User: The target is an anti-sigma factor antagonist from Acidobacteriota, and the binder is an 88-residue minibinder.

Target sequence: MALEIRDREVEDVVVLDLEGRLIMGAEATALRGAIDSLTGKGKNRVILNLKQVDYIDSTGLGTLAVGHSSLEKAGGAMKLLNLSKRSAELLVLTKLSTIFQMFDDEQAAINSFFTGREVRRFDILEFVRSEANKPQHLGEDGGLGQSGERFDGNGDRGV

Starting design: SPEEEEQRKKRELRKRLLKLYKEMVIDYRAAKREAKAAGAKGLPAGFFTREDLEDVMEFILRKFKKRANFTDEQAESVRKDMEKILNN

Structure prediction before any mutation:
């Protein structure tokens, strides 16, 4: 199976660690099945950890939207953690970024389920526009996301 | 004017919302056609259904009405267009 899903529970929040590709077929079916199983057990606060997900197609996006809707109907929510640059660009392009809460820090995502806790904000538009890793674009003027590196690779810091 | 810019932004958001929903419906229909062509008796277990698309329509409308400051009339207009997309 090209998508691996492992679950763990932290403070009554389920974190699903996904690895692989979220695409039409067995991959989307497996994620939908995992979410349905959790709602059936009354575990409705779910974080999808997307750190190891390197590709999402349009069916995968639909699966996220359907899963989020199902969890909200059950009284919970689906939150996204550790989007890749490519996945974040896709969410912005499709406008799905406006219906999910997204995070780059697991504790912030967990805290977001509890009233009164501090939650560090994640700005997906700033994340996508941060193109410092593009050689020709050297600035922070935006673009299709970045890998997080500010240098051209060899660590040339001879200051 | 500020009012003209706000209406332009609402029209743009409306178009993107309808495009998003249309793409989901197209994917659903494509998946159904591929399953039928392969001789399957239906979509794989766990794949989203027509009822899921109806639920997602309501979910999207609720989230976007609040975020986009749509009036009830504007939200209902979007709903009717989404229903047309789903039912074609």
């Amino acid at each position: 199976m090209a998508l691996e899903i492992r679950d763990r529970e932290v403070e009554d929040v389920v974190v699903l660690d996904l690895e692989g590709r979220l695409i039409m077929g067995a991959e989307a079916t497996a994620l939908r099945g995992a979410i349905d199983s959790l709602t059936g057990k009354g575990k409705n606060r779910v974080i999808l950890n997307l750190k190891q997900v390197d590709y999402i197609d349009s069916t995968g996006l639909g699966t996220l939207a359907v899963g989020h809707s199902s969890l909200e109907k059950a009284g919970g929510a689906m939150k996204l953690l550790n989007l890749s640059k490519r996945s974040a660009e896709l969410l912005v392009l499709t406008k799905l970024s406006t219906i999910f809460q997204m995070f780059d820090d697991e504790q912030a995502a967990i805290n977001s389920f509890f009233t009164g806790r501090e939650v560090r904000r994640f700005d997906i538009l700033e994340f996508v526009r941060s193109e410092a890793n593009k050689p020709q674009h050297l600035g922070e003027d935006g673009g299709l996301g970045q890998s997080g590196e500010r240098f051209d690779g060899n660590g040339d810091r001879g200051v | 004017s500020p009012e003209e810019e706000e209406q332009r932004k609402k029209r743009e958001l409306r178009k993107r919302l309808l495009k998003l929903y249309k793409e989901m419906v197209i994917d659903y229909r494509a998946a159904k056609r591929e399953a039928k062509a392969a001789g399957a008796k239906g979509l794989p277990a766990g794949f989203f259904t027509r009822e899921d698309l109806e639920d997602v329509m309501e979910f999207i409308l609720r989230k976007f009405k609040k975020r986009a400051n749509f009036t009830d009339e504007q939200a209902e207009s979007v709903r009717k267009d989404m229903e047309k997309i789903l039912n074609n």

How does this design sit on the target?

Model: All structures and binding effects here are computed predictions, not measurements. On the binder's first helix, Arg16 lies against the target's like-charged Lys95, Leu20 touches Leu96, and Asp27 hydrogen-bonds to Ser58. In the following loop, Phe47 rests on target Met24 and Thr59, and Phe48 on Gly62 and Val66.

On the binder's second helix, Val56 meets target Val66, while Phe59 covers His68, Ser69, Glu72 and Ile99. Salt bridges join binder Asp52 to target Arg32, Asp55 to Lys73, and both Arg62 and Lys63 to Glu72.

User: What does D27Y do in the binder's first helix?

Model: D27Y is predicted to be tolerated, without a gain. Aspartate's hydrogen bond to target Ser58 gives way to a ring lying on Met24, Gly25 and Thr59, with a hydrogen bond to the Gly25 backbone. The binder shifts, making and losing contacts elsewhere, and these changes may cancel. The start remains the working design.

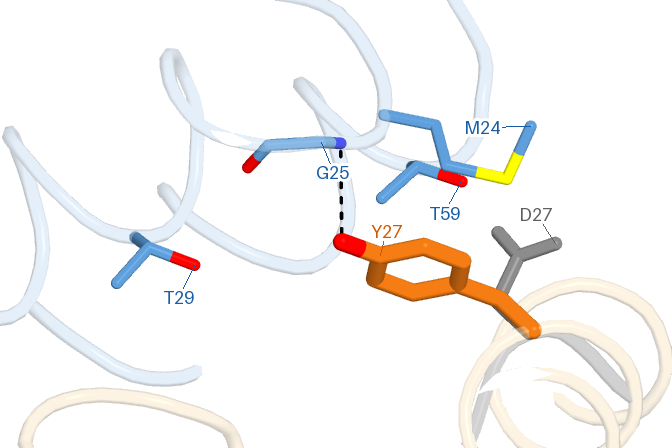
D27Y near target Met24, Gly25 and Thr59, with the old side chain gray, the new one orange and target residues blue. Only one of the repeated predictions is pictured each time, with dashes for its possible hydrogen bonds; the text goes by what most predictions agree on, which may be fewer bonds.

User: And D27E?

Model: Predicted affinity stays about level, so Asp27 stays. The longer glutamate touches target Met24 and Thr59 instead of bonding to Ser58, and binder Phe64 reaches target Lys95 and Leu96. Both replacements suggest that aspartate's bond is dispensable.

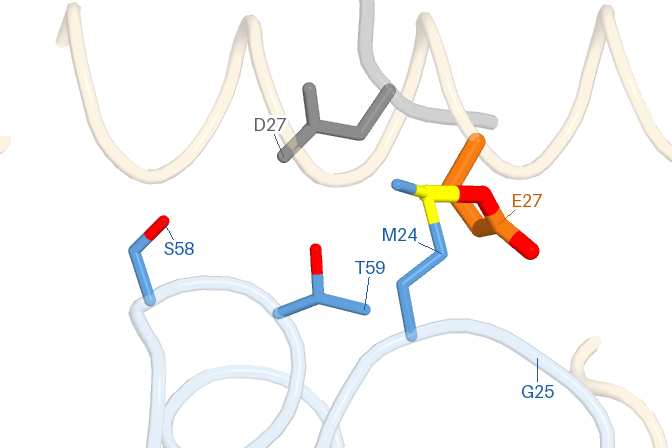
D27E with target Met24, Gly25, Ser58 and Thr59.

User: What about F59M, in the second helix?

Model: F59M is predicted to bind better and enters the working design. Methionine keeps the ring's contacts with target His68, Ser69 and Ile99, and exchanges Glu72 for Ala65. A flexible nonpolar chain may follow this helical surface more closely than a rigid ring.

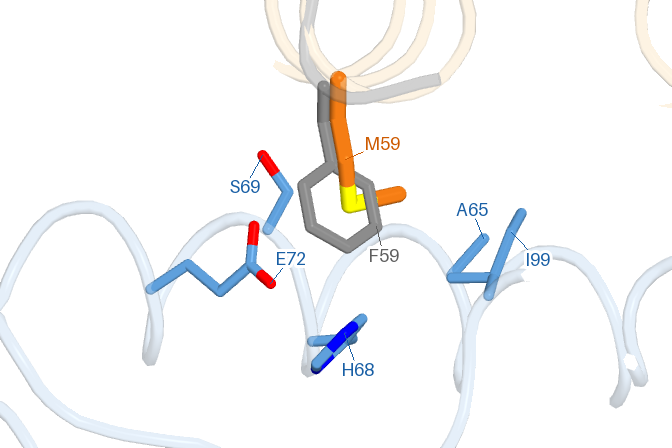
F59M among target Ala65, His68, Ser69, Glu72 and Ile99.

User: How does K63E fare, one turn along?

Model: The calculation is about neutral on K63E, and it is not kept. Lysine's salt bridge to target Glu72 goes, but glutamate hydrogen-bonds to Thr98 and still touches Ile99, which may compensate. The binder also moves, bringing its Leu13 onto target Thr94 and its Leu20 off Leu96.

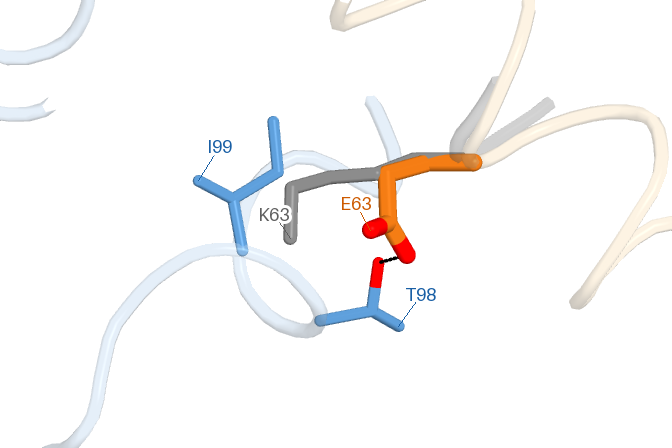
K63E beside target Thr98 and Ile99, with the old binder overlaid on the new pose.

User: What happens with K66R, farther along that helix?

Model: K66R is expected to hurt, so lysine stays. Lys66 only grazes target Asp156, and arginine finds no lasting partner. With the charge preserved, so faint a contact does little to explain the result.

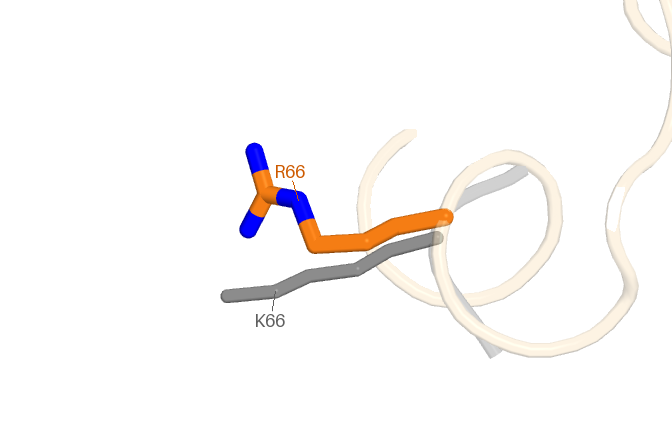
K66R, with no target residue near enough to draw.

User: And D52Y, early in the second helix?

Model: Predicted affinity falls sharply, and the replacement is dropped. Asp52 pairs with target Arg32 and leans on Val66, whereas the tyrosine variant cannot be placed reliably. Losing the charge while adding bulk is a plausible cause.

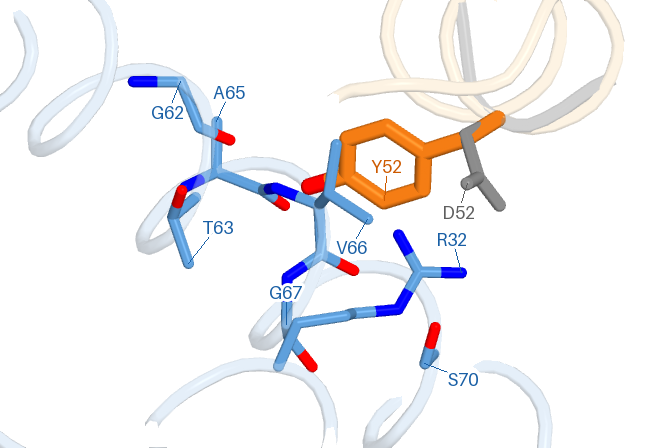
D52Y laid onto the earlier pose, near target Arg32, Val66 and Ser70.

User: What does P44N do in the loop?

Model: P44N is predicted to be tolerated, leaving the working design as it is. Proline brushes target Thr29, and asparagine holds no consistent contact. Although the binder shifts, this position seems to contribute little.

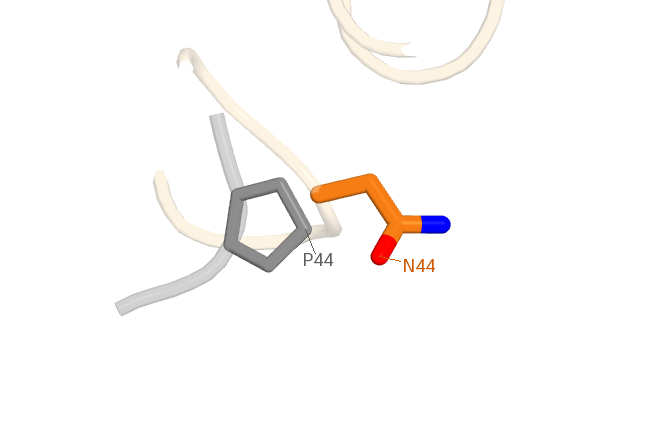
P44N, with the old binder overlaid on the new pose.

User: How about D52N?

Model: D52N is disfavored by the calculation, so Asp52 remains. Asparagine still touches target Val66 but cannot form the salt bridge to Arg32. Since the two side chains are nearly the same size, this step points to the negative charge as what matters.

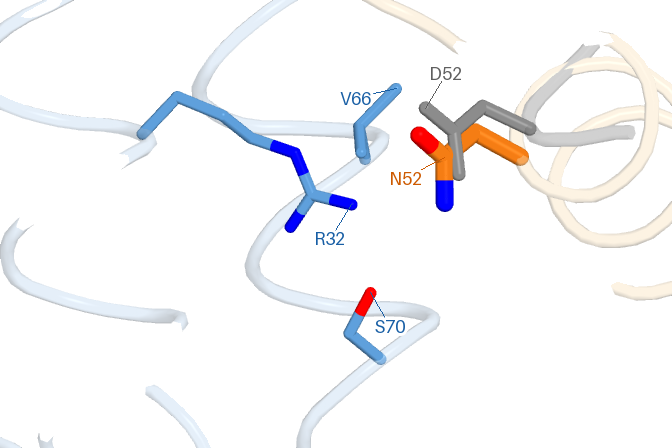
D52N with target Arg32, Val66 and Ser70.

User: And K66N?

Model: This variant is predicted to bind worse and is set aside. Like arginine, asparagine loses lysine's glancing contact with target Asp156. Lysine outranks both a charged and a neutral replacement, for reasons the contacts leave unclear.

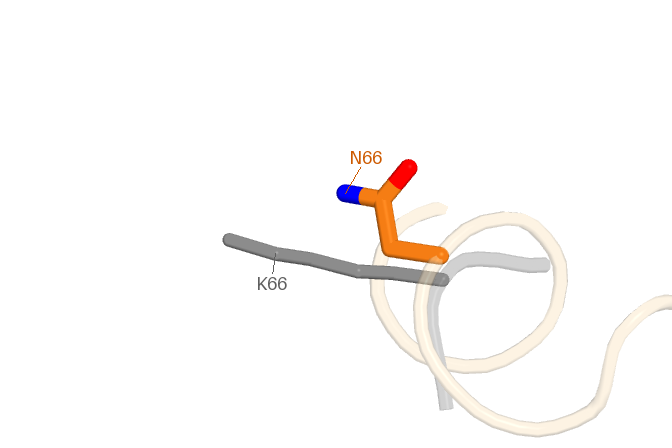
K66N, with no target residue close enough to show.

User: What comes of L20F, in the first helix?

Model: Predicted affinity rises greatly, and Phe20 joins Met59 in the working design. Where leucine reaches only target Leu96, the ring also meets Leu61, Gly62 and Ala65. The binder resettles, with its Leu17 now against target Lys95. The target's small glycine and alanine probably leave room beside the leucines that a larger nonpolar side chain can fill.

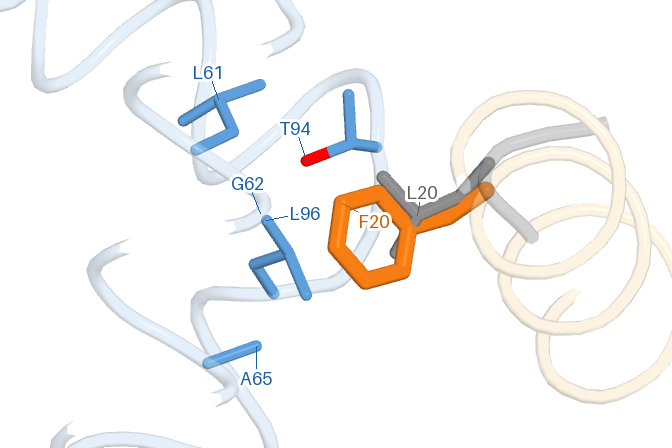
L20F among target Leu61, Gly62, Ala65 and Leu96.

User: What about D55Y, in the second helix?

Model: D55Y is predicted to be severely damaging and is not kept. Asp55 lies against target Lys73, forms a salt bridge with it, and has a backbone hydrogen bond to Ser69. The variant has no trustworthy modelled arrangement, so lost charge pairing and crowding are only possible explanations.

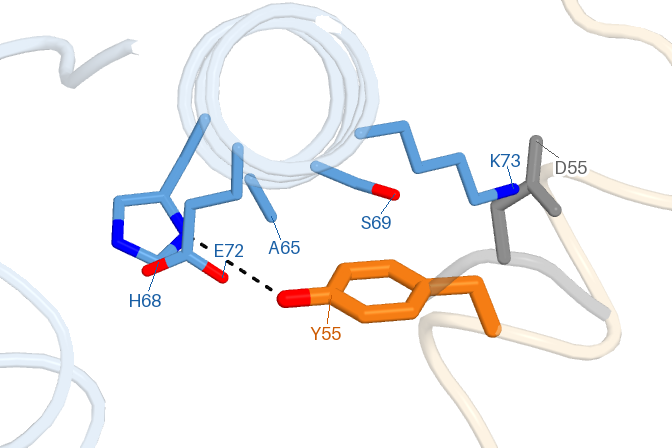
D55Y near target His68, Ser69, Glu72 and Lys73.

User: And D55Q at the same position?

Model: D55Q is expected to hurt, so aspartate stays. Glutamine keeps the backbone bond and adds hydrogen bonds to target Ser69 and Ser70, but loses Lys73. Those neutral bonds apparently do not make up for the salt bridge.

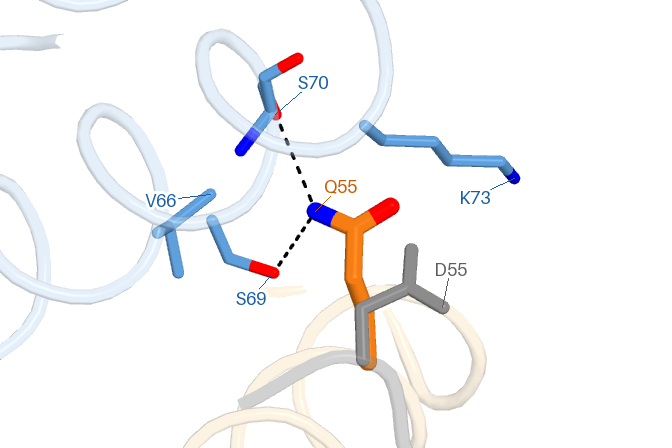
D55Q with target Val66, Ser69, Ser70 and Lys73.

User: How does F48Y fare in the loop?

Model: Predicted binding is essentially unchanged, and Phe48 is retained. Both rings cover target Gly62 and Val66. Tyrosine hydrogen-bonds to the backbone of Thr59 rather than simply resting on that residue, while binder Asp27 loses its bond to target Ser58. The hydroxyl seems to fit without a net benefit.

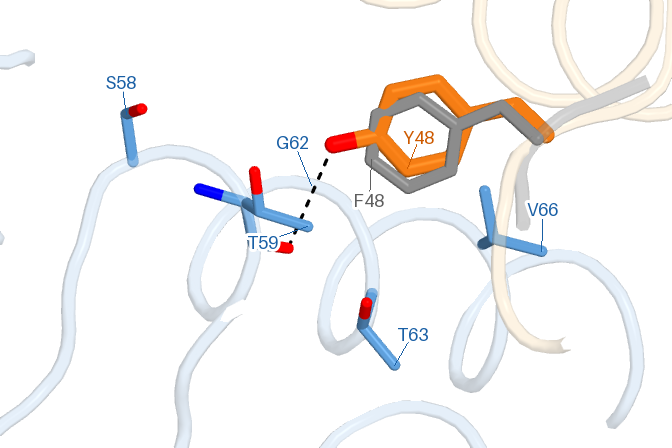
F48Y beside target Ser58, Thr59, Gly62 and Val66.

User: What does K63E do now that Phe20 is present?

Model: This time K63E is disfavored by the calculation, and Lys63 stays. Glutamate again trades the salt bridge with target Glu72 for a hydrogen bond to Thr98, touching both Thr98 and Ile99. Binder Phe48 also loses target Thr59. The value of this trade may depend on how the rest of the binder sits.

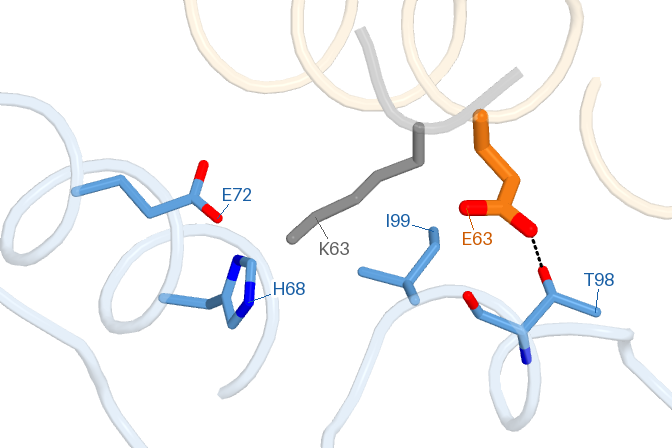
K63E with target His68, Glu72, Thr98 and Ile99.

User: And L17I, in the first helix?

Model: L17I is predicted to be advantageous and is carried forward. Leucine touches target Lys95 and Ile99, and isoleucine only Lys95. However, binder Ile60 now meets target Ile99, and binder Arg67 hydrogen-bonds to that residue's backbone. Moving the side chain's branch may let the second helix settle there, making the benefit indirect. Binder Asp27 and Phe48 lose their contacts with target Ser58 and Thr59, respectively.

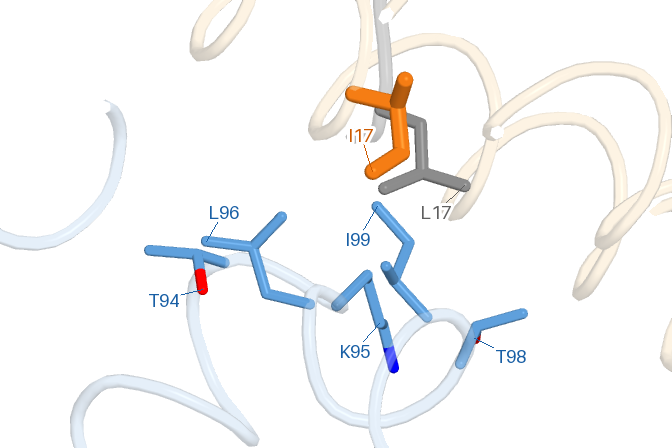
L17I near target Lys95, Leu96, Thr98 and Ile99.

User: What happens with F47A, in the loop?

Model: F47A is expected to help, and the working design takes it up. The ring rests on target Thr59, whereas alanine only skims Arg32. These contacts do not account for the gain, though a smaller side chain might let the loop sit more easily.

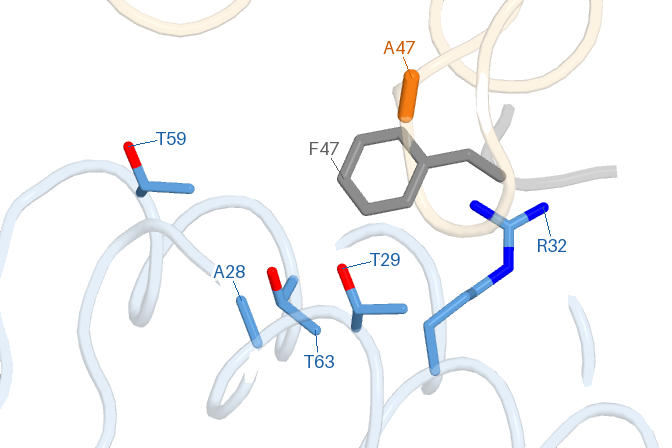
F47A with target Thr29, Arg32, Thr59 and Thr63.

User: What about V56R, in the second helix?

Model: V56R is predicted to bind far worse, so valine stays. Val56 sits against target Ala65 and Val66, and the arginine variant yields no dependable placement. A long, charged side chain probably suits this close nonpolar contact poorly.

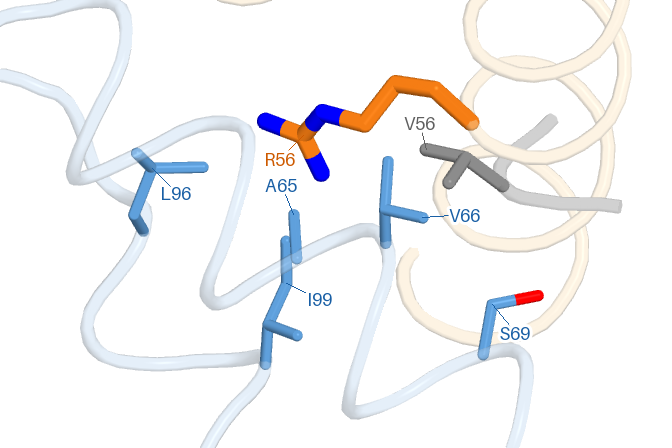
V56R near target Ala65, Val66, Ser69, Leu96 and Ile99.

User: Which design comes out best overall?

Model: The working design carrying F59M, L20F, L17I and F47A, which is predicted to bind far better than the start and has a confidently modelled interface.

Final design: SPEEEEQRKKRELRKRILKFYKEMVIDYRAAKREAKAAGAKGLPAGAFTREDLEDVMEMILRKFKKRANFTDEQAESVRKDMEKILNN

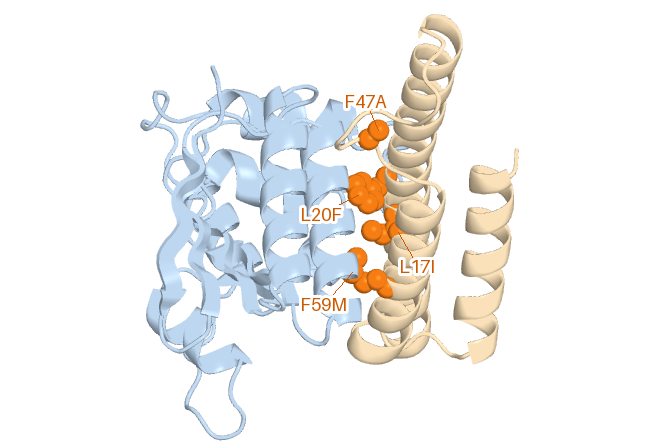
The final complex, with the target pale blue, the binder pale orange and side chains that differ from the start as orange spheres.

User: So what does this target want from a binder?

Model: The predictions favor a closely fitted nonpolar center. That means an aromatic ring at binder position 20 against target Leu61, Gly62, Ala65 and Leu96, a compact valine at 56 against Ala65 and Val66, and a flexible methionine at 59 reaching Ala65, His68 and Ile99. Binder position 48 accepts phenylalanine or tyrosine over target Gly62 and Val66. Isoleucine is preferred at binder position 17 and alanine at 47, although each touches less of the target than the residue it replaces.

Around that center, the predictions favor complementary charges: aspartates at binder positions 52 and 55 for target Arg32 and Lys73, and lysine at 63, alongside binder Arg62, for target Glu72. Binder Lys66 is also preferred, without a clear structural reason, while positions 27 and 44 tolerate the replacements tried. The calculations argue against neutral or bulky replacements for the aspartates at 52 and 55, reversing the charge at 63 once Phe20 is present, and putting arginine into the nonpolar center at 56.